Mutating a nanobody against a Planctomycetota anti-sigma factor antagonist

Target, an anti-sigma factor antagonist from Planctomycetota (possibly one domain of it): MTTDSLYVTREVGDVTVVSFQQSQILDAMTIERMGTTLKALIEGKANGRFVFDFSHVTYMSSSALGMLIGLQRRILQEQAQLKLCGVRDDIMEVFRITKLDTVFDIYKDIRATTEAFRKNL

Starting nanobody, numbered sequentially along the chain: QVQLVESGGGLVQAGGSLRLSCAASGYTFTDYNYGWYRQAPGKERELVAGIITGIDNTYYADSVKGRFTISRDNAKNTVYLQMNSLKPEDTAVYYCAAGPLKATVFKYWGQGTQVTVSS

The predicted pose of the binder on its target:
Amino acid sequence: MTTDSLYVTREVGDVTVVSFQQSQILDAMTIERMGTTLKALIEGKANGRFVFDFSHVTYMSSSALGMLIGLQRRILQEQAQLKLCGVRDDIMEVFRITKLDTVFDIYKDIRATTEAFRKNL
Amino acid sequence: QVQLVESGGGLVQAGGSLRLSCAASGYTFTDYNYGWYRQAPGKERELVAGIITGIDNTYYADSVKGRFTISRDNAKNTVYLQMNSLKPEDTAVYYCAAGPLKATVFKYWGQGTQVTVSS
Repeated sequence: MTTDSLYVTREVGDVTVVSFQQSQILDAMTIERMGTTLKALIEGKANGRFVFDFSHVTYMSSSALGMLIGLQRRILQEQAQLKLCGVRDDIMEVFRITKLDTVFDIYKDIRATTEAFRKNL
Repeated sequence: QVQLVESGGGLVQAGGSLRLSCAASGYTFTDYNYGWYRQAPGKERELVAGIITGIDNTYYADSVKGRFTISRDNAKNTVYLQMNSLKPEDTAVYYCAAGPLKATVFKYWGQGTQVTVSS
């Protein structure tokens, strides 16, 4: 399974946008590979600006949420910035119940995240 | 306005322990994330440890992992750094830092406390 089947990346100015391609983020091996490769991406761009786009994602397992927490820890360690967007209402409810809505900076879509970065928000 | 005051620094022999405290005031303590940074002479300030308050999750620089523990006491509005198995390379000024829950960059800083580890 190539990284492109898990997510695609593109640069918008100085922002790295990661768009998840899998609608259901469930499988333990997939989650581990996703976490490992995204951690390497974050490490490769110290003080980087990242957007994770969930607009294609309809379900996330508890393991996938754990992966996101691990990536946020790495973001903080690298003094980078991470914004999320495109999180469905039902997934947002899971974020709220688990208090991840207090951890992540979440926007409607990619445009809102890049505008927030441009305003140095 | 957020105010942070560090204490507990001092001189200690290698292999010893110290506990740093950071008294926080001027805001609701649980609305902020906290971290400890250090700066040795001639070096850049570096992360030591942090707390993601909303999920009570901690993280550490590789150089201190397994030796240092960050913790907090919400009743005392205080953040701690327990430093064990201290090494001369841990010698630095240690700074407490705070930022809003969703921010990934700390905005508020204490004035620091000196930790000196002798061989």

All structures and binding outcomes here are computed predictions, not measurements.

Step 1. Predicted binding verdict, p.Leu101Tyr in the binder: much worse. Leu101, in CDR3, only grazes target Thr102 and Val103, yet with tyrosine there the model finds no convincing way to dock the nanobody. The larger ring may be hard to accommodate in this loop, but such light contacts do not explain so big a loss. The starting design remains the parent.

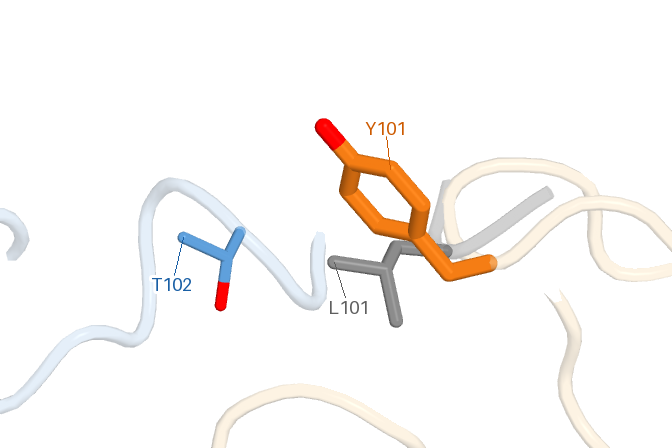
Close-up of p.Leu101Tyr by target Thr102, with the old side chain in gray, the new one in orange and target residues in blue. These views use one predicted model apiece and draw its polar contacts as dashes; the text counts only contacts that most of the models share.

Step 2. The pair p.Lys102Ser + p.Ala103Leu in the binder's CDR3 is expected to lower affinity sharply. Lys102 lies against target Thr102, Phe104 and Asp105, while Ala103 just brushes target Leu76. The variant has no reliable docked position. Serine gives up the reach and positive charge of lysine beside an aspartate, and leucine adds bulk next door. Either could be responsible, and both are dropped.

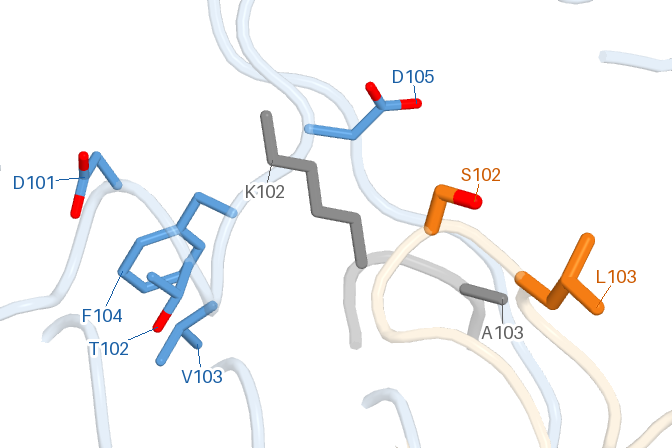
Close-up of p.Lys102Ser + p.Ala103Leu, laid onto the parent's pose, with target residues Asp101 through Asp105.

Step 3. Were the binder to take on p.Asn57Leu + p.Lys102Arg, the predicted result would be an improvement in binding. In CDR2, Asn57 hardly reaches target Ile69 and Arg73, whereas leucine packs against both, as suits a nonpolar side chain meeting an isoleucine and the carbon stem of an arginine. In CDR3, Arg102 keeps the contacts with target Thr102 and Phe104 and trades Asp105 for Asp101. It hydrogen-bonds to the backbone of target Asp101, and its own backbone pairs with that of target Thr102.

Elsewhere, binder Leu47 picks up target Gln79, binder Ile55 lets go of target Ile69, and binder Thr104 loses its hydrogen bond to the backbone of target Ala80. Both mutations plausibly help, though their shares cannot be separated. The double mutant becomes the parent.

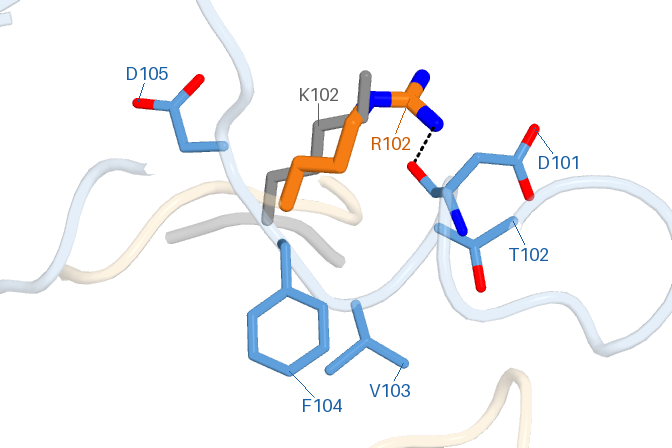
Close-up of p.Lys102Arg with target Asp101, Thr102, Val103, Phe104 and Asp105.

Step 4. The complex formed by the target and the binder bearing p.Ile55Asn + p.Thr104Ile is likely far looser than with the parent. Ile55, in CDR2, rests on target Lys99 and Val103, and Thr104, in CDR3, lightly touches target Leu76, Gln81 and Leu82. With both replaced, the model cannot place the binder with confidence. A polar amide is probably a poor partner for valine, although the extra bulk and lost hydroxyl at binder position 104 could also matter. Neither mutation is kept.

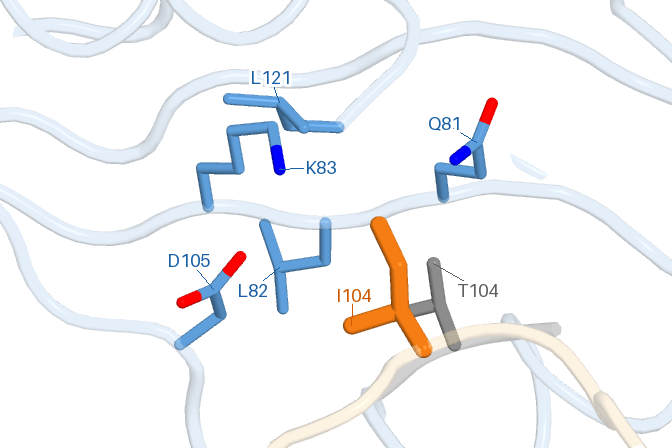
Close-up of p.Thr104Ile, laid onto the parent's pose, with target Gln81, Leu82, Lys83, Asp105 and Leu121.

Step 5. Predicted binding verdict, p.Ile55Leu + p.Tyr59Trp in the binder: greatly worsened. In the parent's CDR2, Ile55 meets target Lys99 and Val103, and Tyr59 lies across the helix carrying target Arg73, Leu76 and Gln77. The variant yields no trustworthy complex. Both swaps look conservative, but leucine moves the branch point and tryptophan widens the ring, so a mismatch in shape at either site is plausible. The parent stays.

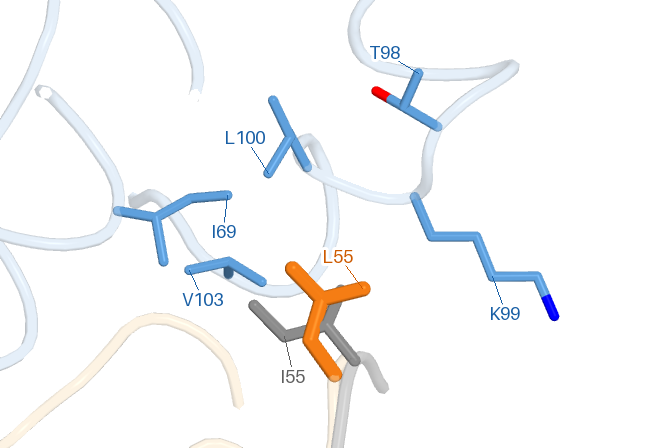
Close-up of p.Ile55Leu with target Ile69, Thr98, Lys99, Leu100 and Val103.

Step 6. The mutation p.Gly54Ala in the binder is expected to leave affinity essentially intact. This CDR2 position skims target Lys99 and Thr102 both before and after. There seems to be room for a methyl group but little for it to do, so glycine stays.

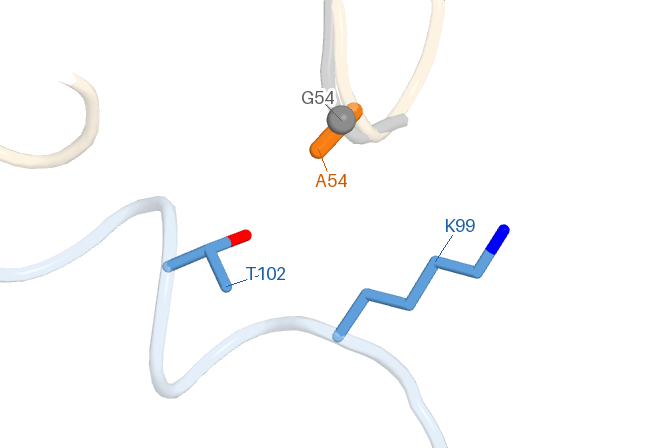
Close-up of p.Gly54Ala with target Lys99 and Thr102.

Step 7. Were the binder to take on p.Leu101Asp, the predicted result would be a severe loss of binding. In this parent, Leu101 packs on target Thr102, and with aspartate no dependable binding mode emerges. A short carboxylate offers little nonpolar surface and is costly to remove from water. The nearby acids, target Asp101 and Asp105, may also repel it. Leucine is retained.

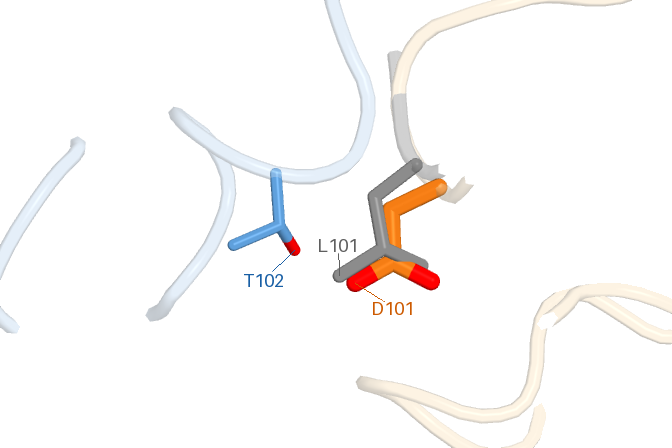
Close-up of p.Leu101Asp with target Thr102.

Step 8. The complex formed by the target and the binder bearing p.Ile52Leu is likely tighter than with the parent. Both side chains sit in CDR2 against target Leu76 and Val103, a hydrophobic patch formed by two helices. The partners are unchanged, so the contacts alone do not account for the gain. Leucine branches one carbon farther from the backbone and may simply fit the patch more comfortably. This variant is the new parent, carrying Leu52, Leu57 and Arg102.

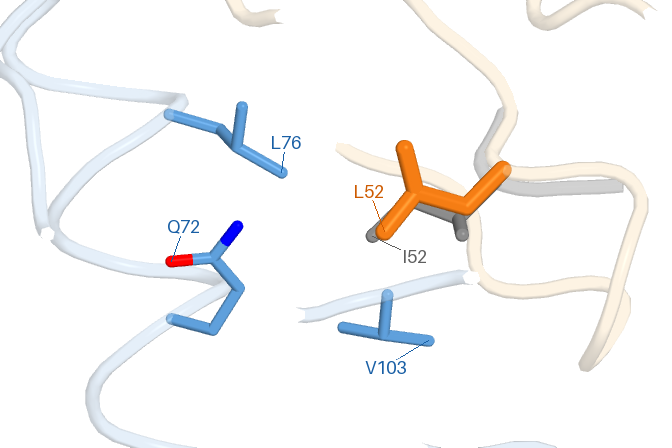
Close-up of p.Ile52Leu with target Gln72, Leu76 and Val103.

Step 9. Predicted binding verdict, p.Tyr59Arg in the binder: far worse. Tyr59 covers target Leu76 and Gln77, and the arginine variant fails to settle into a credible pose. A flat ring is exchanged for a flexible cation beside a helix that already carries target Arg73 and Arg74. Lost packing and charge repulsion are both reasonable suspects. Tyrosine stays.

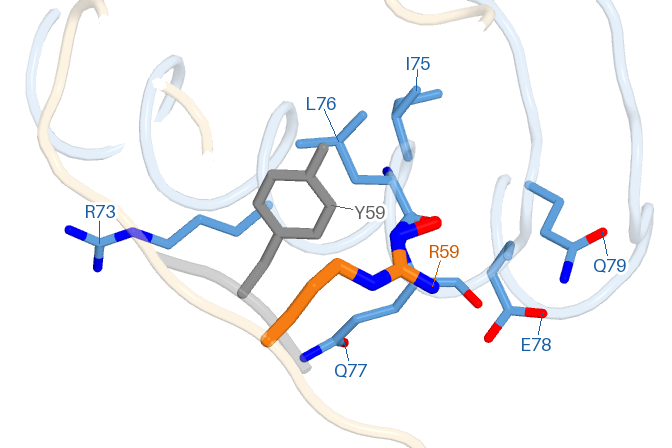
Close-up of p.Tyr59Arg with target Arg73, Ile75, Leu76, Gln77, Glu78 and Gln79.

Step 10. The pair p.Gly54Ala + p.Leu101Tyr in the binder is expected to leave affinity about where it is. Ala54 now rests on target Thr102, which glycine only skims. Tyr101 packs on the same threonine as leucine does, and binder Thr104 gains contact with target Gln81. The extra contacts bring no clear benefit, and the pair is not adopted.

Compare step 1, where the same tyrosine is predicted to be very damaging. The mutations acquired since then may steady the interface enough to accept it, so a result on one parent need not transfer to another.

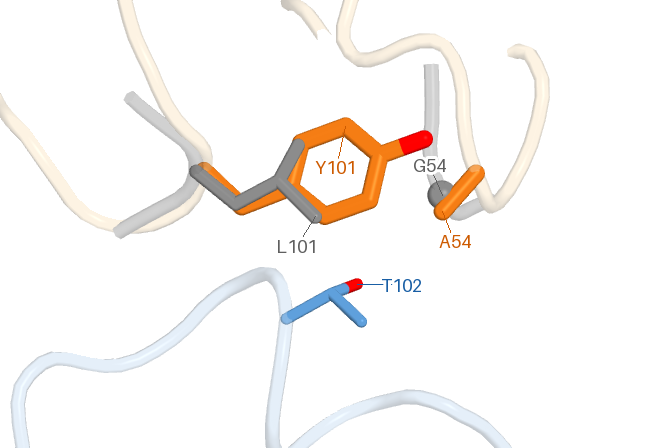
Close-up of p.Gly54Ala + p.Leu101Tyr with target Thr102.

Step 11. Were the binder to take on p.Thr104Ser, the predicted result would be no real change in binding. Threonine packs against target Leu76, while serine instead contacts and hydrogen-bonds to target Gln81, on a strand. Losing a methyl group's packing and gaining an exposed hydrogen bond may roughly cancel. The parent keeps threonine.

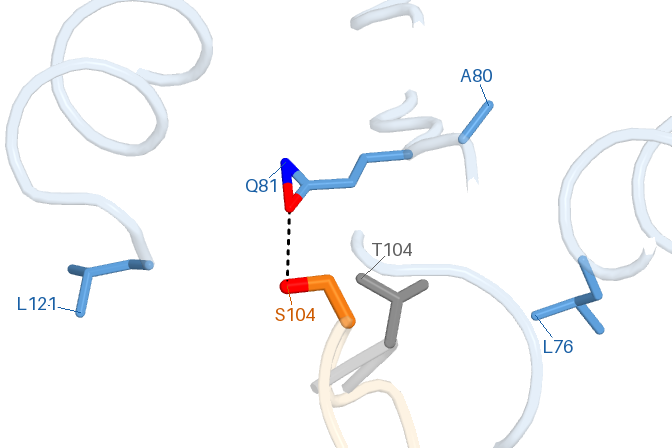
Close-up of p.Thr104Ser with target Leu76, Ala80, Gln81 and Leu121.

Step 12. The complex formed by the target and the binder bearing p.Thr30Asp + p.Val105Ile is likely about as tight as with the parent. Position 30, in CDR1, makes no lasting contact with the target as either residue. Position 105, in CDR3, only brushes target Gln81 before and after. Both seem too peripheral for these changes to matter, and neither is carried forward.

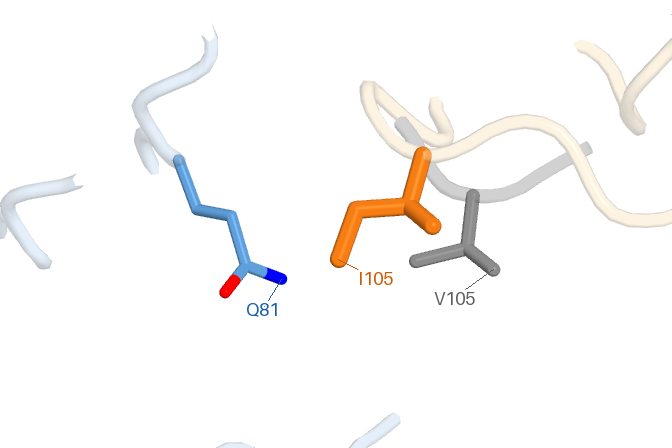
Close-up of p.Val105Ile with target Gln81.

Step 13. Predicted binding verdict, p.Leu101Glu in the binder: much worse. Glutamate still packs on target Thr102, as leucine does, so a missing contact is not the explanation. Taken with aspartate in step 7, this suggests that negative charge is unwelcome here at either side-chain length, perhaps because of target Asp101 and Asp105. The mutation is discarded.

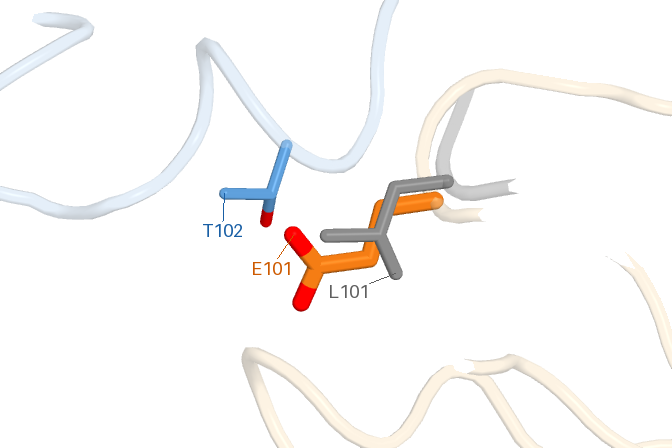
Close-up of p.Leu101Glu with target Thr102.

Step 14. The pair p.Gly54Ala + p.Leu101Ile in the binder is expected to lower affinity. Ala54, like glycine, barely reaches target Lys99 and Thr102, and Ile101 keeps leucine's contact with that threonine. The contacts offer no explanation. Since Ala54 looks neutral in steps 6 and 10, isoleucine is the likelier cause, possibly because branching next to the backbone suits this loop poorly. The parent is unchanged.

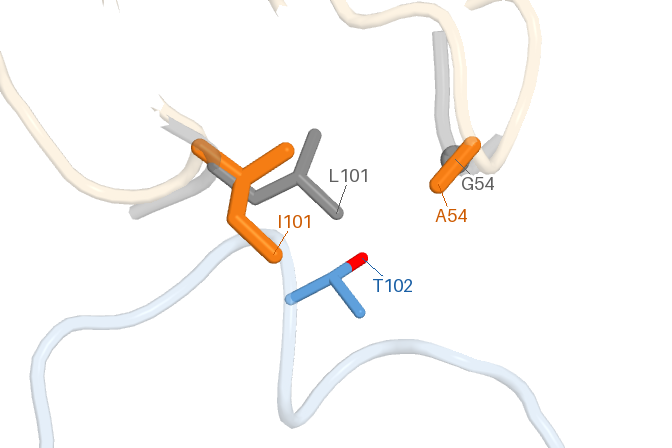
Close-up of p.Gly54Ala + p.Leu101Ile with target Thr102.

Step 15. Were the binder to take on p.Tyr59Trp + p.Leu101Gly, the predicted result would be a large loss of binding. The parent has Tyr59 on target Leu76 and Gln77 and Leu101 on target Thr102, while the variant cannot be docked convincingly. Glycine removes a packing side chain and may loosen CDR3, and tryptophan may be too broad for its site. Trp59 also features in step 5, but it is never tested alone, so the blame is uncertain. Both mutations are dropped.

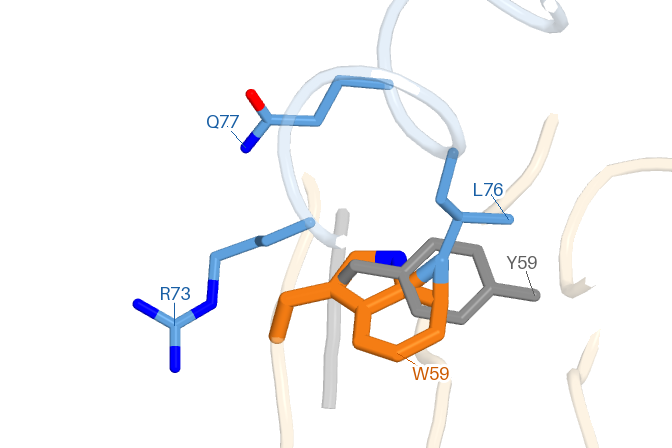
Close-up of p.Tyr59Trp with target Arg73, Leu76 and Gln77.

Step 16. The complex formed by the target and the binder bearing p.Leu101Tyr + p.Val105Ile is likely no different in strength from the parent's. Tyr101 takes over leucine's contact with target Thr102, and Ile105 loses valine's faint touch on target Gln81. As in step 10, this parent appears to tolerate the aromatic ring without profiting from it, and the pair is not kept.

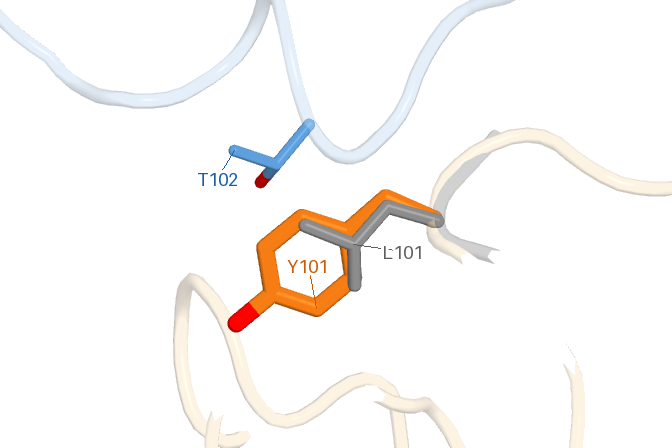
Close-up of p.Leu101Tyr with target Thr102.

Step 17. Predicted binding verdict, p.Ile55Thr in the binder: greatly worsened. Threonine still meets target Lys99 and Val103, but binder Leu101 comes away from target Thr102. Threonine branches like isoleucine but is shorter and carries a hydroxyl, so the site probably needs the full nonpolar side chain. That fits the asparagine variant in step 4, and the leucine variant in step 5 hints that shape counts too, though both have a second mutation. Isoleucine stays.

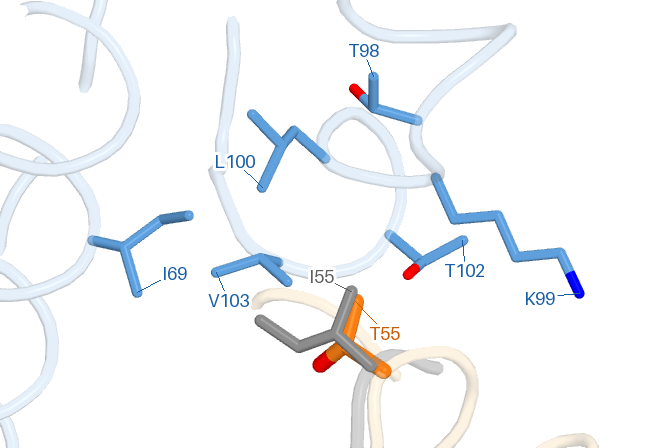
Close-up of p.Ile55Thr with target Ile69, Thr98, Lys99, Leu100, Thr102 and Val103.

Step 18. The pair p.Leu52Val + p.Leu101Tyr in the binder is expected to lower affinity. Valine keeps target Val103 but no longer reaches target Leu76, while Tyr101 holds the usual contact with target Thr102. Binder Ile55 also loses target Lys99, and binder Arg102 loses both its packing on target Phe104 and its backbone pairing with target Thr102. Tyr101 is tolerated in steps 10 and 16, so the shorter valine is the likelier cause, perhaps by underfilling the patch and letting the loops shift. The parent stands.

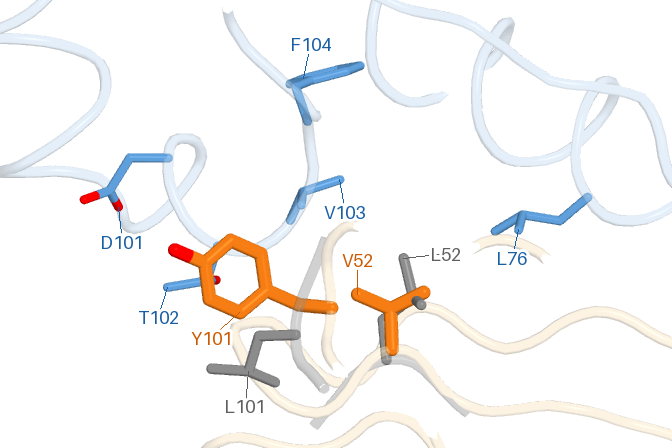
Close-up of p.Leu52Val + p.Leu101Tyr with target Leu76, Asp101, Thr102, Val103 and Phe104.

The best design overall is the one from step 8, p.Ile52Leu + p.Asn57Leu + p.Lys102Arg. It is predicted to bind far better than the starting nanobody, and its modelled interface is moderately confident.

Final nanobody: QVQLVESGGGLVQAGGSLRLSCAASGYTFTDYNYGWYRQAPGKERELVAGILTGIDLTYYADSVKGRFTISRDNAKNTVYLQMNSLKPEDTAVYYCAAGPLRATVFKYWGQGTQVTVSS

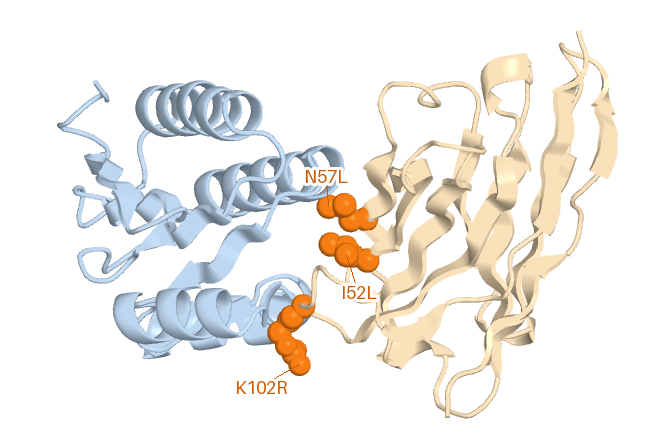
The whole final complex, with the target in pale blue, the binder in pale orange and the side chains that differ from the start as orange spheres.

So what does this target want? The predictions favor well-fitted nonpolar side chains from CDR2 over its helical surface. On target Leu76 and Val103, binder position 52 does best with leucine, ahead of isoleucine and apparently valine. Binder Ile55 covers target Lys99 and Val103, and binder Tyr59 covers target Leu76 and Gln77. Binder Leu57 packs along target Arg73, which also hydrogen-bonds to the backbone of binder Thr58, and framework Leu47 rests on target Gln77 and Gln79.

In CDR3, the predictions favor a long, basic side chain at position 102. In the final model, binder Arg102 lies along target Asp101, Thr102, Phe104 and Asp105 and hydrogen-bonds to the target's backbone, though its benefit is only seen together with Leu57. Binder position 101 suits leucine against target Thr102, with tyrosine acceptable only on the improved parent. Position 104 takes either threonine or serine, and the changes tried at 30, 54 and 105 appear to offer little.

The predictions argue most clearly against an acid at binder position 101, a smaller polar residue at 55 and arginine at 59. With less certainty, they also disfavor tryptophan at 59, isoleucine at 101 and shortening the side chain at 52 or 102.